Scientist: Which surface of yeast tubulin-specific chaperone A does this antibody Fv cover?

Colleague: A mostly helical face, with basic residues under the light chain (LC) and acidic and hydrophobic ones under the heavy chain (HC). Structures and outcomes here all come from prediction, with no assay behind them.

Scientist: The target is: MPPSTLEIKVNAIKRLTKERGIYAQEVKDQQAQVQALKDQDADVYEIKKQEEVLEEGQRMIPELEDKIATHRQALKEYLETYSGDEDVTEAKELVA

The starting Fv is: VH: QVQLQQSGADLVRPGASVKLSCTASGFDLFKQSNHWVKQRPEQGLEWIGRIIPVFGRTKYAPKFQDKATLTADTSSNTAYLQLSSLTSEDTAVYYCGREDDSISWGQGTTLTVSS VL: DIVMTQSQKLMSTSVGDRVSITCKASQIVDDYLAWYQQKPGQSPKPLIYLASTRYTGVPDRFTGSGSGTDFTLTINNVQSDDLADYFCLQVGVSFLTFGAGTKLELK

Folding the sequences together gives this model.
């Protein structure tokens, strides 16, 4: 049996939230790497390259946050008209 | 559809290096974690490491830190696993996997290291 | 490190039986637990993700349950085609950890 619409919406939010956490940690690690290179007086072109990587990673965070917000809103609207018999406790917690 | 196509079986000599490939179709490798695992008969699956291509950043299991190198080429949508200083212990099937809802795996590459 | 323990290495069963395969995580992984089926010469095939959600095409007789640290894959009405290795995989962090697997064989 394929997953229900409720399961799909809940699972999407959970996956995106995990992904945001992983990428947030990668941004922190990249910030530390850039700082370590500066502290070591590393080659200026290598520092610039790693700063560009950091900026790209930083842009991904608000993109993920926007996706999460969009999915939360869709789940919230879906719950307003939900008439099934599935347990909605977790779904309600996600949109609280 | 979404697919990972791995390079074909390889037979190499001890001491050599090998570079295994994993080409993505139906999705963009750039913003997804790409994982590699090793499977030997009777020893289960071992995680080698992963790369997040947008960052160029890798993480390796400790036992593979000095054995494996993960890279990605976004222009060819291909991830690579390079194994160095090959020994008979490196004889295994190697899988690449895309991180999605869980992990979707390629078909595997059999590596045989034999003198 | 997160260790995934499958306490049963081998389970013998008969067609039509119900079997339960367990997986225990050494730390909380919430619902980020997957189950895979593998037959000889084949790559692992996904069965369950997020602890209880079946992948498309997986028969209803496969159910996943549990959360946190204790997880179960239940196979109802076992078919001969279900004779395979089954392993769990945690995906809650940026590294992967596999259970050692449980082989399901016919009595």
């Amino acid at each position: 049996m394929p997953p229900s619409t409720l399961e799909i919406k809940v699972n999407a939010i959970k996956r995106l939230t995990k992904e945001r956490g992983i990428y947030a940690q990668e941004v922190k690690d990249q910030q530390a790497q850039v700082q370590a290179l500066k502290d070591q007086d590393a080659d200026v072109y290598e520092i610039k390259k790693q700063e560009e990587v950091l900026e790209e990673g930083q842009r991904m965070i608000p993109e993920l946050e926007d996706k999460i917000a969009t999915h939360r809103q869709a789940l919230k609207e879906y719950l307003e008209t939900y008439s099934g018999d599935e347990d909605v406790t977790e779904a309600k917690e996600l949109v609280a | 559809q979404v697919q990972l196509q791995q390079s074909g079986a390889d037979l190499v000599r001890p001491g050599a290096s090998v570079k295994l490939s994993c080409t993505a179709s139906g999705f963009d490798l750039f913003k997804q974690s790409n994982h590699w695992v090793k499977q030997r008969p009777e020893q289960g699956l071992e995680w080698i490491g992963r790369i997040i291509p947008v960052f160029g950043r890798t993480k390796y299991a400790p036992k593979f830190q000095d054995k494996a190198t993960l890279t990605a080429d976004t222009s060819s949508n291909t991830a690579y696993l390079q194994l160095s200083s090959l020994t008979s212990e490196d004889t295994a099937v190697y899988y690449c996997g895309r991180e999605d809802d869980s992990i979707s795996w390629g078909q595997g590459t059999t590596l045989t290291v034999s003198s | 490190d997160i260790v995934m323990t499958q306490s049963q290495k081998l389970m013998s069963t008969s067609v039509g039986d119900r079997v339960s395969i367990t997986c225990k995580a050494s730390q909380i992984v919430d619902d980020y637990l997957a189950w895979y089926q593998q037959k000889p010469g084949q790559s692992p095939k996904p069965l369950i993700y997020l602890a209880s959600t079946r992948y498309t095409g997986v028969p209803d007789r496969f159910t996943g349950s549990g959360s946190g640290t204790d997880f179960t894959l239940t196979i109802n009405n076992v078919q001969s085609d279900d004779l395979a290795d089954y392993f769990c995989l945690q995906v809650g962090v940026s590294f992967l950890t596999f259970g050692a697997g449980t082989k399901l064989e016919l009595k």

Numbering is sequential along each chain, and residues without HC or LC are the target's. Is HC p.Lys31Asn/LC p.Tyr32Asp/LC p.Arg54Ile predicted to bind more strongly or weakly than the start, our reference?

Colleague: More weakly, with no reliable pose. HC Lys31's salt bridge to Glu63 and LC Tyr32's packing on Lys18 may both be missed.

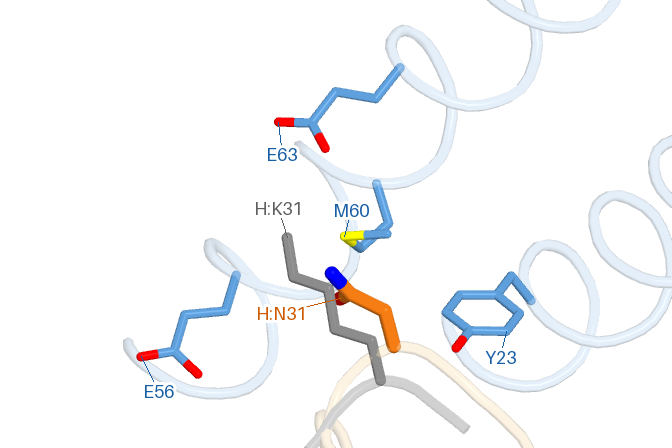
HC p.Lys31Asn near Tyr23, Met60 and Glu63, with the old side chain gray, the new orange and target residues blue. Dashes in these pictures mark polar contacts in a single prediction; the description keeps to bonds found in a majority of the models.

Scientist: Does HC p.Phe55Leu/LC p.Tyr32Trp bind more tightly in the model?

Colleague: Yes, and it becomes the reference. HC Leu55 keeps phenylalanine's contacts with Glu26, Val27 and Gly57. LC Trp32 trades a hydrogen bond to Lys14's backbone for packing across Lys14, Arg15 and Lys18. Its broad ring probably suits those long side chains, though either substitution could be responsible.

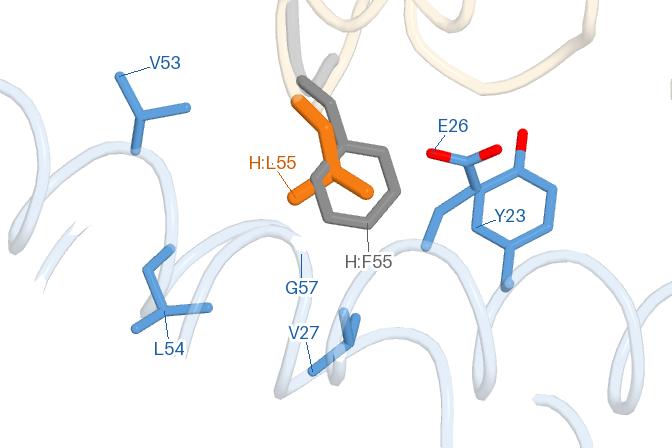
HC p.Phe55Leu near Glu26, Val27 and Gly57.

Scientist: HC p.Leu55Ile/HC p.Asp101Lys/LC p.Asp31Ala: predicted gain, loss or wash?

Colleague: A large loss, without a dependable pose. HC Asp101 pairs with Arg15 in the reference, and LC Asp31 with Lys14. Removing both acids and adding lysine plausibly clashes with this positive patch.

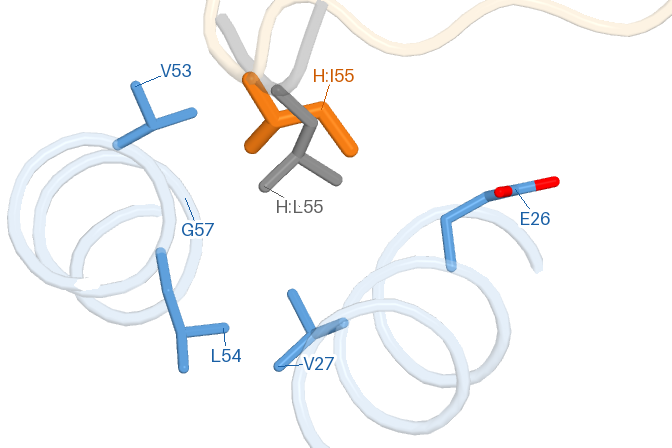
HC p.Leu55Ile near Glu26, Val27 and Gly57, with the variant laid onto the reference pose.

Scientist: How would you classify HC p.Val54Pro/LC p.Trp32Gln?

Colleague: Strongly affinity-reducing in the prediction, and the placement is uncertain. Proline may distort the loop where HC Val54 meets Tyr23, Glu56 and Met60, while glutamine lacks LC Trp32's broad packing surface.

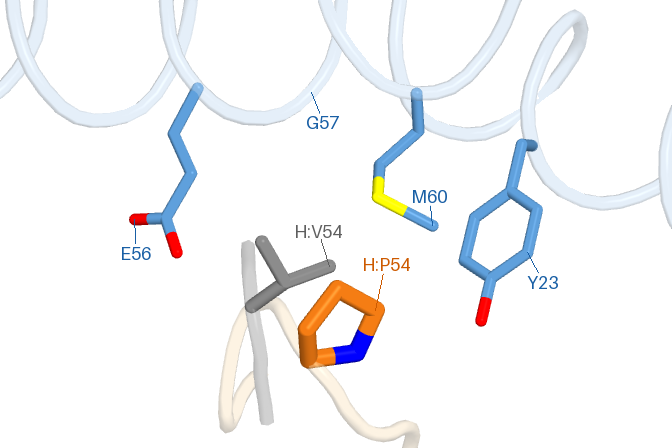
HC p.Val54Pro near Tyr23, Glu56 and Met60.

Scientist: Is HC p.Leu55Tyr/LC p.Asp31Gln expected to be stronger or weaker?

Colleague: Much weaker. HC Tyr55 moves from leucine's site to Glu56 and Met60, hydrogen-bonding to Glu63, while HC Lys31 loses Tyr23 and Met60. LC Gln31 gives up the Lys14 salt bridge. The ring may fit poorly at the original site.

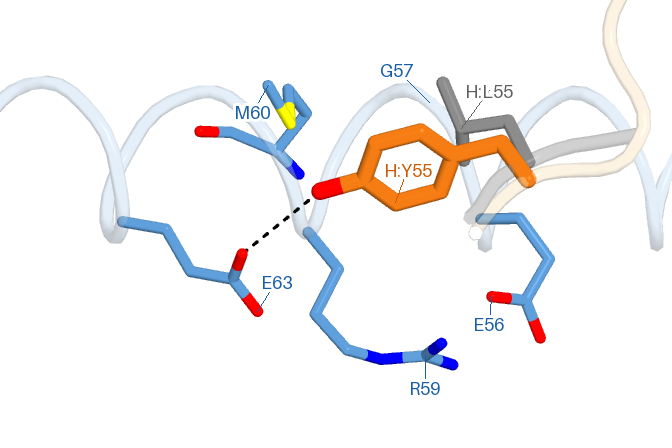
HC p.Leu55Tyr near Glu56, Met60 and Glu63, with the old binder laid onto the new pose.

Scientist: Is tighter binding predicted for HC p.Phe30Lys/HC p.Ser33Leu/LC p.Arg54Lys?

Colleague: Yes, so all three carry forward. Both HC positions previously only grazed the target. Now HC Lys30 forms a salt bridge with Glu56, and HC Leu33 rests against Ile22 and Tyr23, matching charge to charge and hydrophobe to hydrophobe. LC Lys54 stays peripheral, so the HC pair seems the likelier cause.

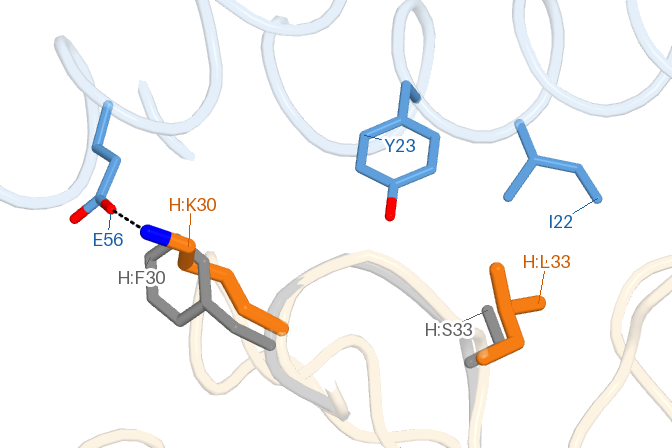
HC p.Ser33Leu/HC p.Phe30Lys near Ile22, Tyr23 and Glu56.

Scientist: Gain, loss or wash for HC p.Arg50Glu/LC p.Tyr49Leu?

Colleague: A large predicted loss, with no trustworthy pose. HC Arg50 pairs with Glu26, which glutamate would presumably repel. The LC framework also loses a ring that lies against Asn11.

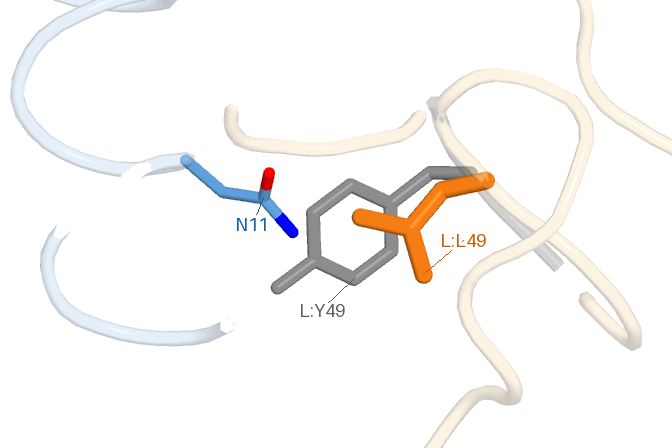
LC p.Tyr49Leu near Asn11.

Scientist: What class does HC p.Leu33Tyr/LC p.Val91Trp/LC p.Val93Asp fall into?

Colleague: Affinity-reducing, as modelled. HC Tyr33 keeps Ile22 and Tyr23 and adds a hydrogen bond to Glu19's backbone. Both LC positions meet Lys18 as before, while HC Leu55 loses Val53. Crowding is possible, but the contacts leave the result unexplained.

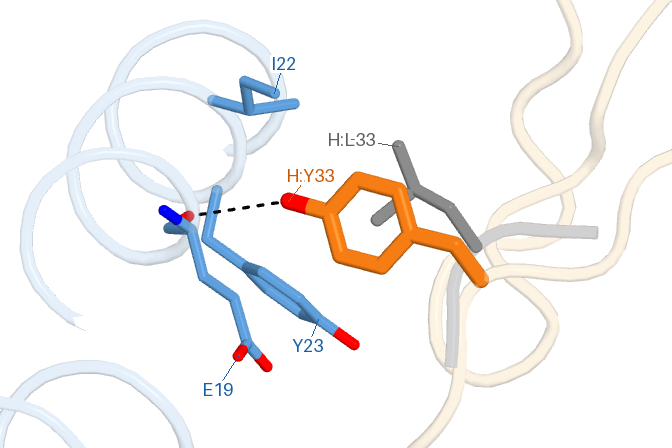
HC p.Leu33Tyr near Glu19, Ile22 and Tyr23.

Scientist: Stronger or weaker with HC p.Leu33His/HC p.Arg50Pro/LC p.Asp31Asn?

Colleague: Far weaker by prediction, and the model cannot place it confidently. The substitutions remove charged partners for Glu26 and Lys14 and put a polar ring at HC Leu33's hydrophobic site. Any of these could contribute.

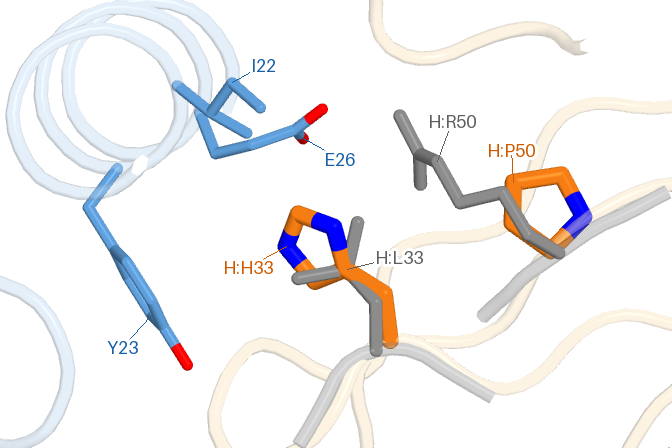
HC p.Leu33His/HC p.Arg50Pro near Ile22, Tyr23 and Glu26.

Scientist: Should HC p.Leu55Ile/HC p.Arg57Lys bind more tightly?

Colleague: No, less tightly in the model. HC Arg57 forms salt bridges with Glu26 and Asp29 and hydrogen bonds with Gln30 and Gln33. Lysine keeps only Glu26 packing and its Gln30 contacts, probably because one amine cannot span as many partners as a guanidinium. HC Ile55 also loses Gly57.

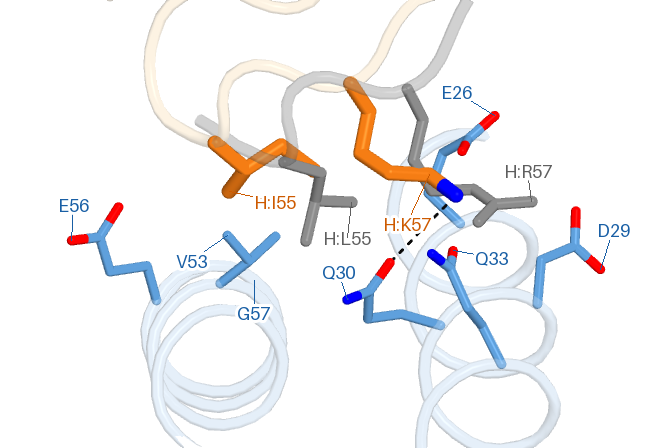
HC p.Arg57Lys/HC p.Leu55Ile near Glu26, Asp29, Gln30, Gln33 and Gly57.

Scientist: Is HC p.Leu55Phe/LC p.Lys54Arg a gain, loss or wash?

Colleague: A large computed loss, although both restore starting residues. LC Arg54 hydrogen-bonds to Met1's backbone. HC Phe55 spreads onto Tyr23, Val27 and Gln30, while HC Arg57 stops packing against Gln30, so the ring may crowd its neighbor.

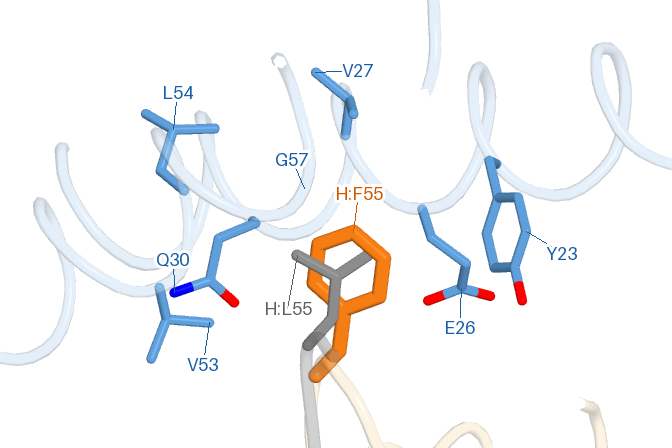
HC p.Leu55Phe near Tyr23, Glu26, Val27 and Gln30.

Scientist: And the classification for HC p.Leu55Phe/HC p.Asp101Leu?

Colleague: Predicted to be strongly affinity-reducing. HC Leu101 lies against Asn11 and Arg15, which aspartate only brushes in this reference, and LC Tyr49 loses Asn11. HC Phe55 again spreads out. Its recurrence casts suspicion on the ring without isolating it.

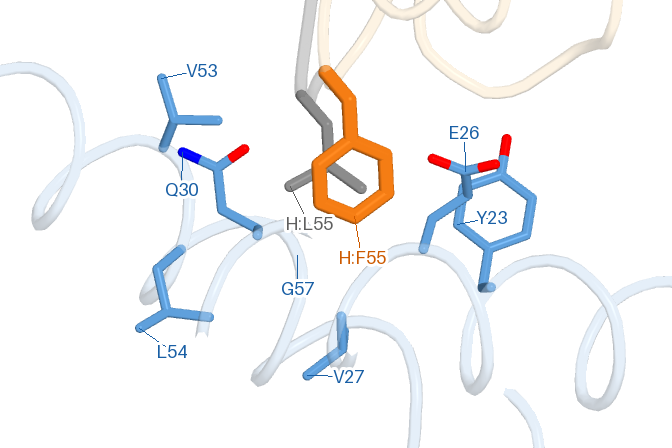
HC p.Leu55Phe near Tyr23, Glu26, Val27, Gln30 and Val53.

Scientist: Does HC p.Val54Leu/LC p.Val91Asp come out stronger or weaker?

Colleague: Stronger, the model predicts, making it the new reference. HC Leu54 keeps Tyr23, Glu56 and Met60, and HC Lys31 regains a backbone hydrogen bond with Tyr23. LC Asp91 retains its backbone bond to Lys18. Its charge may suit that basic patch, though no salt bridge appears.

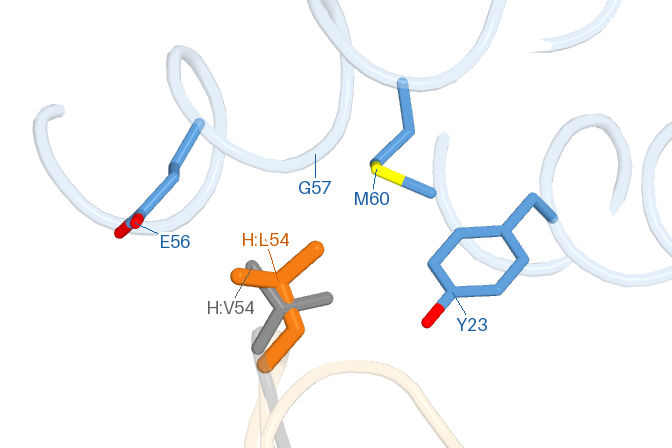
HC p.Val54Leu near Tyr23, Glu56 and Met60.

Scientist: Does HC p.Ile52Val/LC p.Gly92Asp tighten predicted binding?

Colleague: No, it loosens it greatly. HC Val52 still meets Tyr23 and Glu26, and LC position 92 still only skims Lys18. HC Lys31 loses Met60, yet LC Asp91 gains a Lys18 salt bridge. Contacts hardly explain this, but losing glycine might strain the loop.

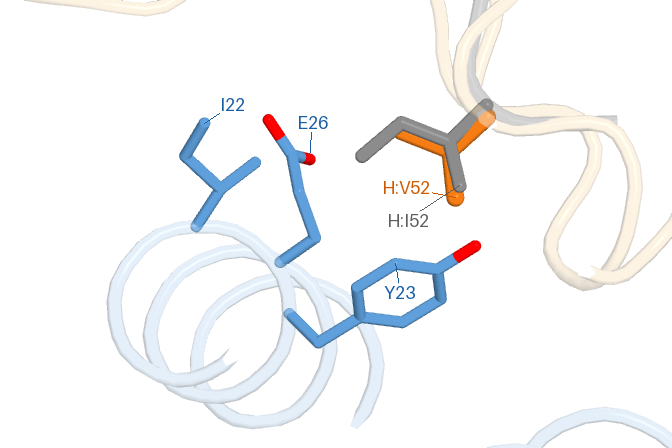
HC p.Ile52Val near Ile22, Tyr23 and Glu26.

Scientist: HC p.Lys31Arg/HC p.Ile52Val: gain, loss or wash?

Colleague: A predicted loss. HC Arg31 gains a Glu63 salt bridge but drops the backbone bond with Tyr23. HC Val52 again keeps isoleucine's partners, perhaps filling the space less well.

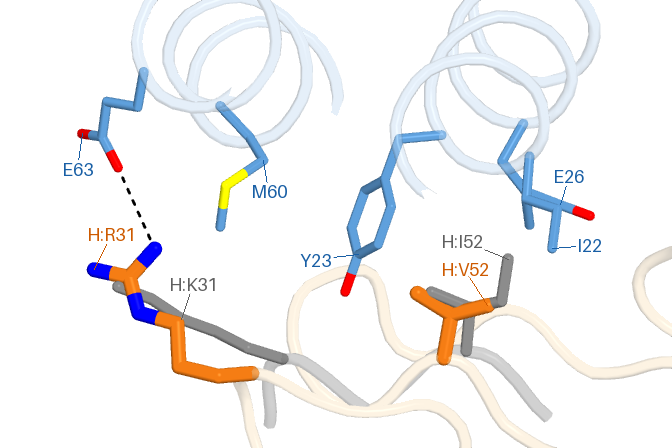
HC p.Lys31Arg/HC p.Ile52Val near Tyr23, Glu26, Met60 and Glu63.

Scientist: Which design is best overall?

Colleague: The one carrying HC p.Phe30Lys/HC p.Ser33Leu/HC p.Val54Leu/HC p.Phe55Leu/LC p.Tyr32Trp/LC p.Arg54Lys/LC p.Val91Asp. It is predicted to bind far better than the start, with moderate confidence in its interface.

Its sequence is: VH: QVQLQQSGADLVRPGASVKLSCTASGFDLKKQLNHWVKQRPEQGLEWIGRIIPLLGRTKYAPKFQDKATLTADTSSNTAYLQLSSLTSEDTAVYYCGREDDSISWGQGTTLTVSS VL: DIVMTQSQKLMSTSVGDRVSITCKASQIVDDWLAWYQQKPGQSPKPLIYLASTKYTGVPDRFTGSGSGTDFTLTINNVQSDDLADYFCLQDGVSFLTFGAGTKLELK

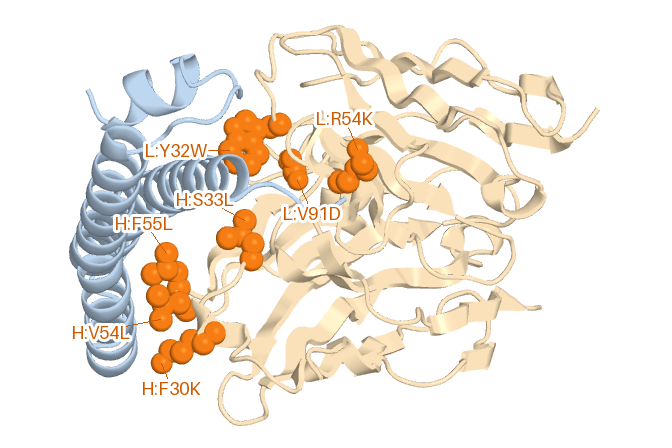
The final complex, target pale blue and binder pale orange, with side chains that differ from the start as orange spheres.

Scientist: So what does this target want?

Colleague: The predictions favor complementary charges around an aliphatic core. That means HC Arg50 and Arg57 facing Glu26, and HC Lys30 facing Glu56. On the basic patch, they favor LC Asp31 at Lys14, HC Asp101 at Arg15 and HC Glu99 at Lys18, with LC Trp32 across all three. HC Leu33, Ile52, Leu54 and Leu55 cover the area around Ile22, Tyr23 and Met60.

They disfavor removing or reversing those charges, rings at HC 55, valine at HC 52 and prolines at these contacts. Substitutions always come in groups, so each preference is an inference, and extra contacts alone do not promise better predicted binding.